Q: The target is a bacterial GIY-YIG domain-containing protein, whose residues carry no prefix: MAYTVYVLKDELKNTYTGYTSDLERRIWEHNNKITRSTRKGKNWKVVYTKEFEIKSEALKYEQFLKSGKGRELLKSWGVV

The starting antibody Fv, with its heavy (H:) and light (L:) chains each numbered sequentially, is: VH: QVQLQETGGGLVQPGGSMKISCVTSGFTFDGVQISWVRQSPGKGLEWVAEIFLAPPIDTTYYAPSVKGRFTVSRDDSQNMVYLQMNNLRAEDTGIYYCAQTIFANLGFQYWGQGTTVTVSS VL: DIVLTQTPLTLPVSPGQRATISCRASQSLLIFSIQRLNWYQQKPGQPPKLLVHAASKLASGVPARFSGSGSGTDFTLTIHPVEPEDFATYYCQQNGRSPQTFGGGTKLEIK

Backbone model:
């Protein structure tokens, strides 16, 4: 699997959805305040991952999870 | 309540084809991962294929031993997942389970009872 | 592929005793702070049943006498005390790398 769609949750119950080809580096970046959208969060932890072989499929799923329907689905799974 | 049931197994000759089905109920079909897992005395439990039912597209994955021969598909209107098996070999013999993961980072939470596929001359 | 090696192949125990089953992975299963190792119980004529996910988290409805532990490449399922209904075959499974793979199983037998 070359591409990962992921969801993070910090200790304040904020969530962030993203995609990456290098999740370890990306999580490090989130927790070191390099990424603007997660800079104000604390102790971001992975709560969901899904791996894809094709980049365009990962991007489409990321966009879906950022939608209202995607958020409802994540809630129904108990992820967020 | 989540329920899974496999159908369509039976006897088939080497080189033949067979389609088996997984009837699903008790959950929202979108966002679910359905896997096919087979079991045989010689190879034990073996993950075979999966379909991740993720709008706007489904994503399918296959074990190397079946890639190019097996195809996973779905029918949303009937809550069915299918495994089309072509060019069957003796080593494909086993009990085929469909299994489901609903929550991220979890194992297979729900399993069907299995259907037996026998590939023999 | 990640190879999972279970020991022992057969584990004779008496009810009331502790059973310990080992699973060793050919590569680390620690991926993004989650140990991608699961445990299943299987009785004859039945599908596998999930007992433990993420190495140590009990699945819903699983009795507290089951516990999972370990990290990286070395994992353990412990049953204490063993009850009569626990005699079955136990499998570990990794879901961290494709293809997902299973251990060869450990048969827990009455002594």
């Amino acid at each position: 699997m070359a591409y990962t769609v992921y969801v993070l949750k910090d200790e304040l119950k904020n969530t962030y959805t993203g995609y990456t080809s290098d999740l370890e580096r990306r999580i490090w970046e989130h927790n070191n305040k390099i990424t603007r959208s997660t800079r104000k969060g604390k102790n971001w932890k992975v709560v969901y991952t899904k791996e894809f072989e094709i980049k365009s499929e990962a991007l489409k799923y990321e966009q879906f999870l950022k939608s209202g329907k995607g958020r409802e689905l994540l809630k129904s799974w108990g992820v967020v | 309540q989540v329920q899974l049931q496999e159908t369509g197994g039976g006897l088939v000759q080497p080189g033949g084809s067979m389609k088996i089905s997984c009837v699903t109920s008790g959950f929202t079909f979108d966002g679910v991962q359905i896997s096919w897992v087979r079991q045989s005395p010689g190879k034990g439990l073996e993950w075979v294929a999966e379909i991740f039912l993720a709008p706007p597209i489904d994503t399918t994955y296959y074990a190397p031993s079946v890639k190019g021969r097996f195809t996973v598909s779905r029918d949303d209107s009937q809550n069915m997942v299918y495994l089309q098996m072509n060019n069957l070999r003796a080593e494909d013999t086993g009990i085929y389970y469909c299994a489901q993961t609903i929550f991220a980072n979890l194992g297979f939470q729900y399993w069907g009872q299995g259907t037996t596929v026998t590939v023999s001359s | 592929d990640i190879v999972l090696t279970q020991t022992p192949l057969t584990l004779p125990v008496s009810p009331g005793q502790r059973a310990t089953i080992s699973c060793r992975a050919s590569q680390s299963l620690l991926i993004f702070s989650i140990q991608r190792l699961n445990w299943y119980q299987q009785k004859p004529g039945q599908p596998p049943k999930l007992l433990v996910h993420a190495a140590s988290k009990l699945a819903s409805g699983v009795p507290a006498r089951f516990s999972g532990s370990g990290s990286g490449t070395d994992f353990t399922l412990t049953i204490h005390p063993v009850e009569p209904e626990d005699f079955a075959t136990y499998y570990c499974q990794q879901n961290g790398r494709s293809p997902q793979t299973f251990g060869g199983g450990t048969k827990l037998e009455i002594k």

A: All structures and binding effects here are computed rather than measured.

Q: H:G31 grazes target L73 and W77, H:I57 lies against E57 and K60, and H:F103 rests on W77. Does H:G31K + H:I57V + H:F103N bring about stronger binding than the starting design's?

A: No; predicted binding is about the same, so the start remains the working design. The mutant has no reliable pose, leaving open whether the replacements are harmless or offset one another.

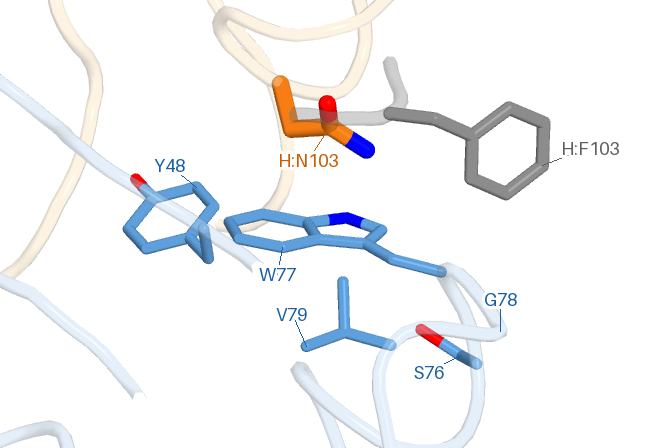
H:F103N near target Y48, W77 and V79, with the old side chain gray, the new one orange and target residues blue. Only one of the repeated predictions is pictured each time, with dashes for its possible hydrogen bonds; the description keeps to bonds found in a majority of the models.

Q: H:F52 packs against K50, F52 and Y61, while H:T59 touches target F52 and hydrogen-bonds to E57. Does H:F52Q + H:T59F + H:F103S improve binding?

A: No, it makes predicted binding worse. The pose is uncertain, but giving up two aromatic contacts and a hydrogen-bonding hydroxyl together could explain the loss.

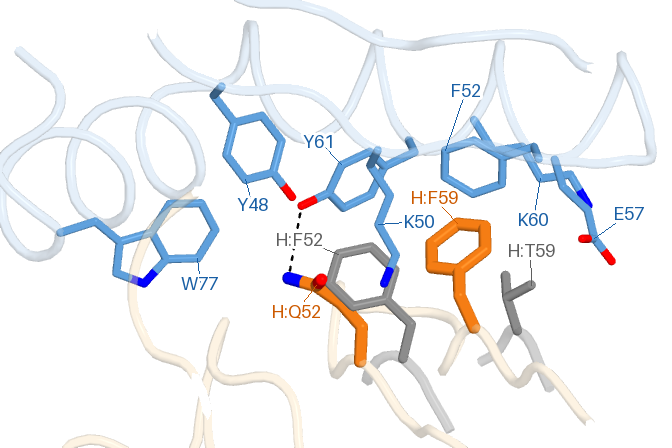
H:F52Q and H:T59F near target K50, F52, E57 and Y61.

Q: H:E50 forms a salt bridge with K50, L:I34 has no steady contact, and L:R36 brushes T49. If the binder carried H:E50F + L:I34V + L:R36G, would binding get stronger?

A: No, it is expected to weaken. No dependable pose emerges. Phenylalanine cannot balance the charge of K50, a plausible cost, though the light-chain replacements may contribute.

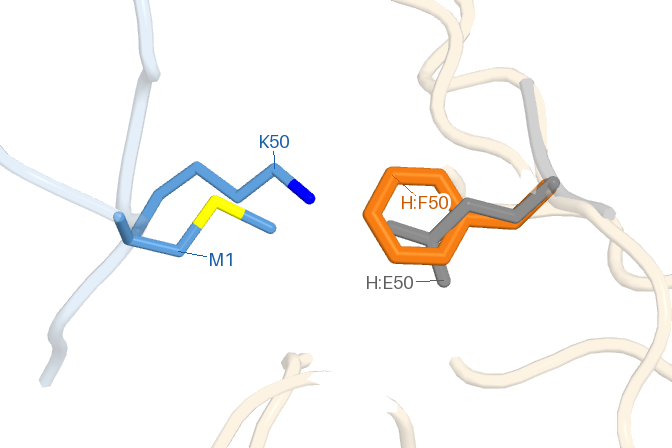
H:E50F near target M1 and K50, with the mutant laid onto the earlier design's pose.

Q: H:A104 lightly touches Y48 and T49, beside H:F103 on W77, and H:I57 meets E57 and K60. Is the H:I57Y + H:F103V + H:A104F version a better binder than the working design?

A: No, it is modelled as a poorer binder. Its placement is unclear; the new rings may crowd the interface, while valine offers W77 less surface.

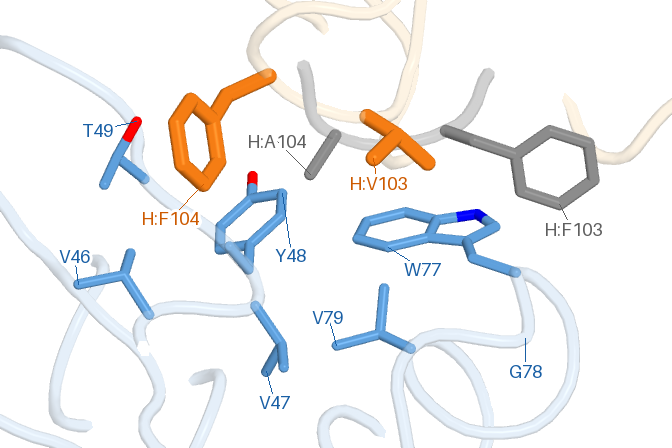
H:A104F and H:F103V near target Y48, T49 and W77.

Q: In CDR-L1, L:F32 lies on L23 and E24, L:Q35 has no lasting contact, and L:R36 skims T49. Claim: L:F32L + L:Q35N + L:R36F binds better. Agree or disagree?

A: Disagree; it is predicted to bind worse. With no trustworthy pose, losing the ring against the L23 helix and losing arginine's polar group near T49 are only possible causes.

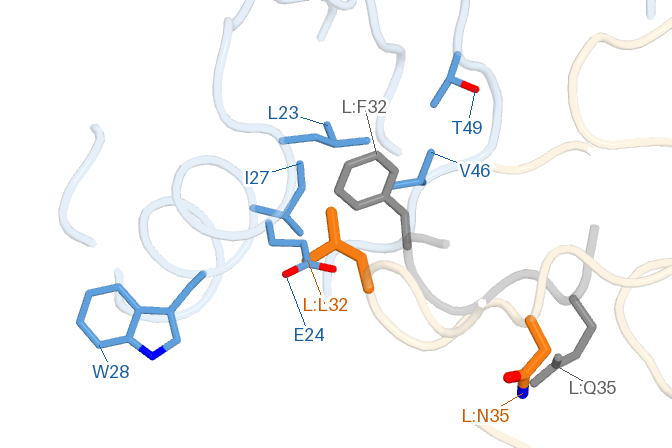
L:F32L and L:Q35N near target L23, E24, V46 and T49.

Q: H:F103 covers W77, L:F32 covers L23 and E24, and L:S98 makes no steady contact. Does H:F103W + L:F32W + L:S98G bring about stronger binding?

A: No; computed binding matches the working design, which stays. The pose is unresolved, but larger aromatics seem tolerable at these two sites, at least in this combination.

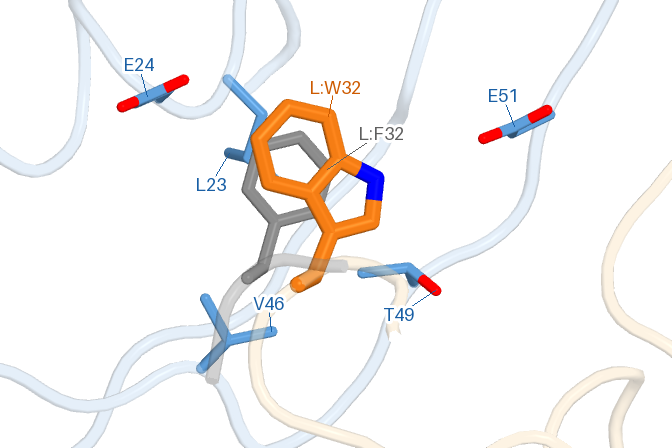
L:F32W near target L23, E24 and V46.

Q: Does H:G31S + H:F52V + H:I57F improve binding? The old residues sit, respectively, at the edge of L73 and W77, against K50, F52 and Y61, and on E57 and K60.

A: No, predicted binding gets worse, and the mutant cannot be placed confidently. Both mutants lacking the H:F52 ring fare worse, suggesting it suits the target's aromatic patch, though neither isolates it.

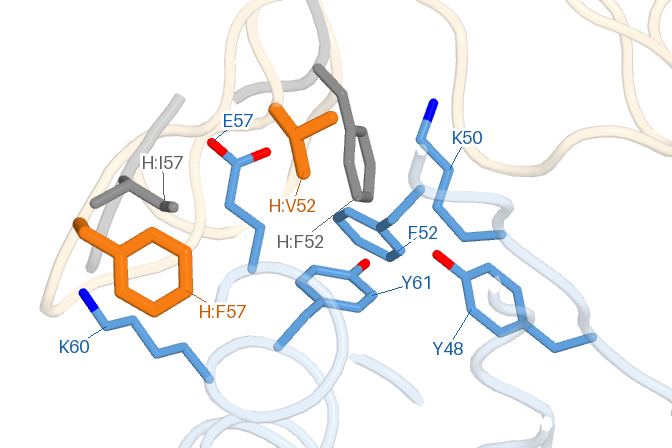
H:F52V and H:I57F near target K50, F52, K60 and Y61.

Q: H:P56 and H:I57 both lean on K60, and L:F32 on L23 and E24. With H:P56D + H:I57H + L:F32R, would binding get stronger?

A: No, it would weaken, according to the prediction. The new charges could in principle pair with K60 and E24, but no reliable pose supports that. Lost nonpolar packing may outweigh any attraction.

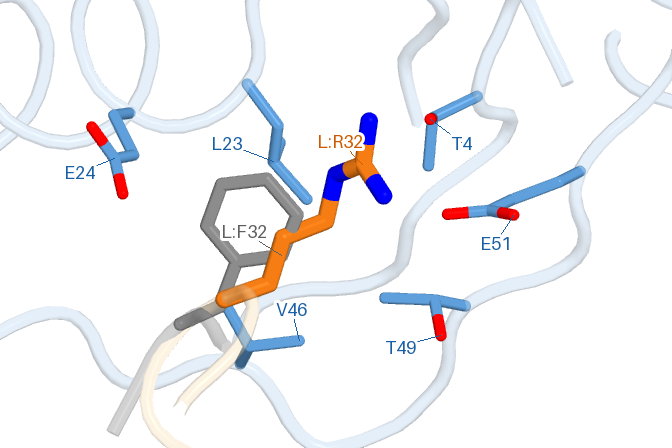
L:F32R near target L23, E24 and V46, with the mutant laid onto the earlier design's pose.

Q: H:I57 contacts E57 and K60, H:F103 contacts W77, and L:S98 in CDR-L3 has no steady partner. Is the H:I57L + H:F103Y + L:S98Y version a better binder?

A: Yes, it is predicted to be far better, and becomes the working design. H:L57 keeps K60, H:Y103 spans Y48, W77 and V79, and L:Y98 packs on M1 and hydrogen-bonds to K50. H:Y61 and H:A104 also gain packing on K50, and H:N105 on Y48, while H:Y61 loses E53. Broader aromatic coverage and another partner for K50 probably help, but the credit is shared.

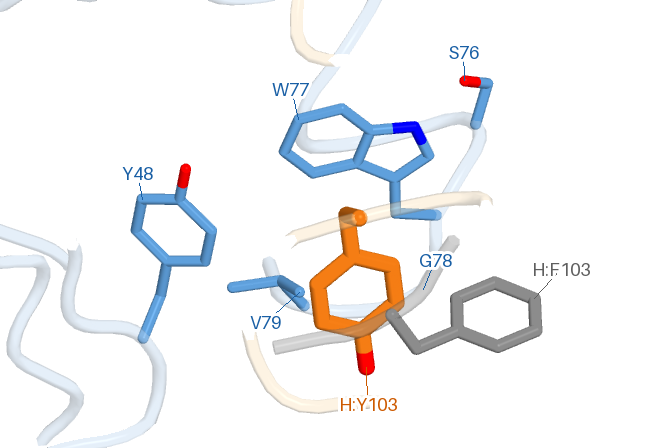
H:F103Y near target Y48, W77 and V79.

Q: H:N105 in CDR-H3 now touches Y48 and hydrogen-bonds to the backbone and side chain of T49. Claim: H:N105Y binds better. Agree or disagree?

A: Disagree; modelled binding is worse. Tyrosine keeps those contacts and adds packing on T49, but H:A104 loses Y48 and K50, and L:R36 loses its hydrogen bond to T49. The bulky ring seems to displace its neighbours.

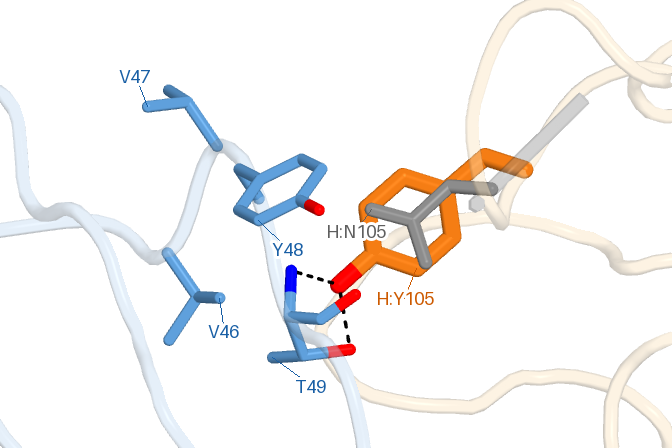
H:N105Y near target V47, Y48 and T49.

Q: H:D58 has no steady contact, H:A104 nestles against Y48 and K50, and L:R36 hydrogen-bonds to T49. Does H:D58R + H:A104P + L:R36F bring about stronger binding?

A: No, predicted binding weakens. H:R58 finds no partner, H:P104 and L:F36 only graze the target strand, and H:Y61 and L:Y98 lose M1. H:L57 gains F52 and Y61, and L:F32 gains I27, but these apparently cannot make up for the looser hold around T49.

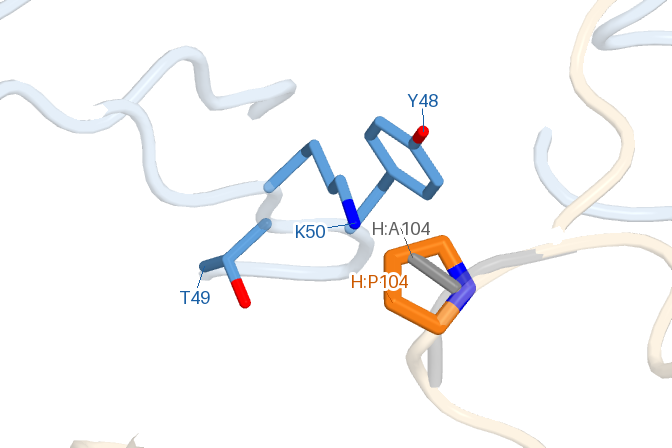
H:A104P near target Y48, T49 and K50.

Q: H:Q33 in CDR-H1 hydrogen-bonds to K50. Does H:Q33W improve binding?

A: No, it makes predicted binding far worse, with no credible pose. Tryptophan lacks glutamine's hydrogen-bond-accepting oxygen and is probably too large for the crowded space around this lysine.

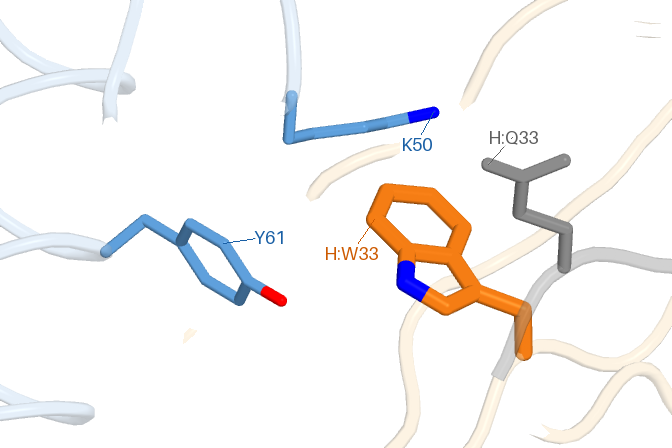
H:Q33W near target K50 and Y61.

Q: H:G31 makes only glancing contact with target Y61, L73 and W77. If the binder carried H:G31A, would binding get stronger?

A: Yes, it is expected to get stronger, and this becomes the working design. The added methyl packs on Y61 and W77, probably filling a small nonpolar gap. H:D30 also gains K69 and H:L57 gains F52 and Y61, while H:P55 loses F64. Lysine and serine bring no predicted gain here, though both come with other replacements.

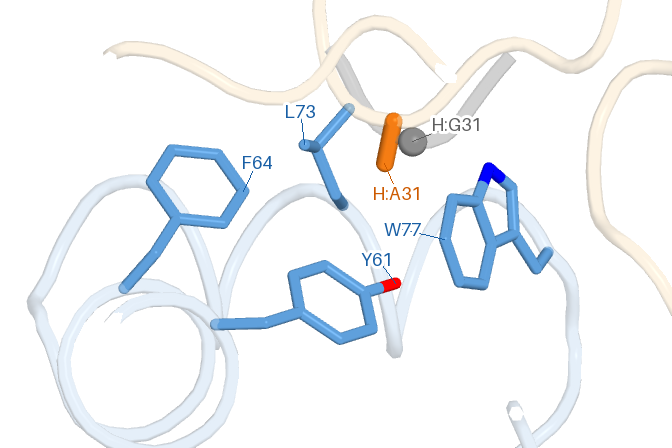
H:G31A near target Y61, L73 and W77.

Q: H:D30 packs on K69 and forms a salt bridge with it, H:P56 now just brushes K60, and L:G96 grazes E51. Is the H:D30S + H:P56G + L:G96D version a better binder?

A: Yes, it is the better binder in the prediction, and the new working design. H:S30 gives up the salt bridge and skims F64 and L73, L:D96 still only grazes E51, and the H:G56 backbone hydrogen-bonds to K60. H:P55 regains F64 and H:L57 loses F52. H:N105 trades its backbone bond with T49 for one with V47, while L:R36 picks up the T49 backbone. Glycine may let CDR-H2 settle more comfortably, but no replacement is isolated.

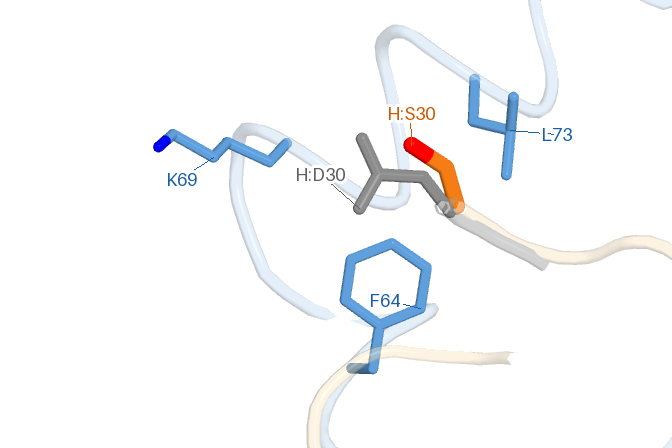
H:D30S near target F64, K69 and L73.

Q: H:L57 lies across E57, K60 and Y61, H:Y103 on W77, and L:F32 on L23, I27 and V46. Claim: H:L57H + H:Y103R + L:F32I binds better. Agree or disagree?

A: Disagree; it is predicted to bind far worse. H:H57 loses Y61 and L:I32 loses I27, while H:R103 still touches W77 and adds a hydrogen bond to its backbone. Thinner hydrophobic packing may contribute, though these modest changes do not fully explain so large a drop.

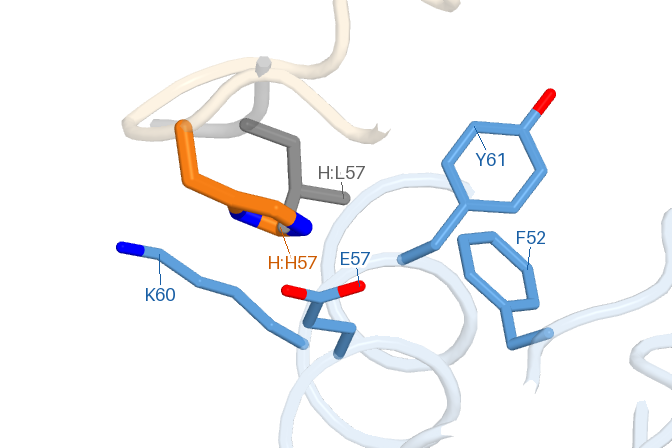
H:L57H near target E57, K60 and Y61.

Q: H:S30 skims F64 and L73, H:E50 pairs with K50, and L:I34 now packs on V46 and V47. Does H:S30R + H:E50D + L:I34Y bring about stronger binding?

A: No, computed binding weakens greatly, and the pose is uncertain. Aspartate may be too short to reach K50, tyrosine may crowd the valines, and arginine could repel K69; these possibilities cannot be separated.

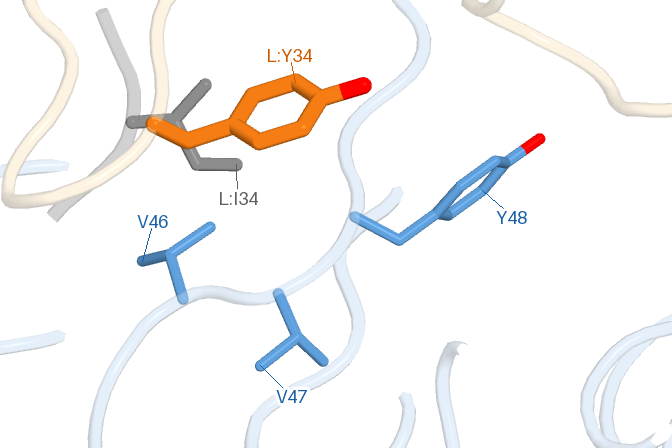
L:I34Y near target V46, V47 and Y48.

Q: Which design comes out best overall?

A: The one carrying H:D30S + H:G31A + H:P56G + H:I57L + H:F103Y + L:G96D + L:S98Y. It has a confidently modelled interface and is predicted to bind far better than the start: VH: QVQLQETGGGLVQPGGSMKISCVTSGFTFSAVQISWVRQSPGKGLEWVAEIFLAPGLDTTYYAPSVKGRFTVSRDDSQNMVYLQMNNLRAEDTGIYYCAQTIYANLGFQYWGQGTTVTVSS VL: DIVLTQTPLTLPVSPGQRATISCRASQSLLIFSIQRLNWYQQKPGQPPKLLVHAASKLASGVPARFSGSGSGTDFTLTIHPVEPEDFATYYCQQNDRYPQTFGGGTKLEIK

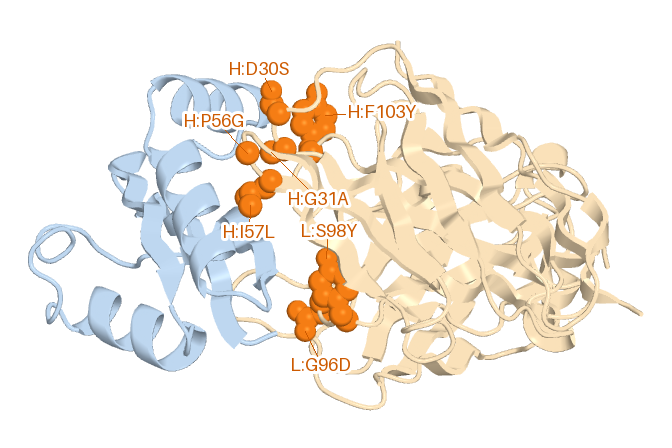
The whole final complex, with the target pale blue, the binder pale orange and side chains that differ from the start as orange spheres.

Q: What does this target want from a binder?

A: The predictions favor surrounding K50 with polar partners: glutamine at H:33, glutamate at H:50 and tyrosine at L:98. The strand leading up to it takes hydrogen bonds from H:N105, L:S33 and L:R36, with isoleucine at L:34 against its valines.

Around that, they favor well-fitted nonpolar groups: phenylalanine at H:52 against target F52 and Y61, alanine at H:31 against Y61 and W77, tyrosine at H:103 on W77, and an aromatic at L:32 by L23 and I27. Along the E57 to F64 helix, the best design uses proline at H:55, glycine at H:56, leucine at H:57 and a hydrogen-bonding threonine at H:59.

The clearest things to avoid are bulky rings at H:33 and H:105, each unfavorable alone. Rings at H:57, replacing H:A104, and giving up H:E50, H:F52 or L:R36 also accompany weaker predicted binding, though only in combinations, so those warnings are less certain.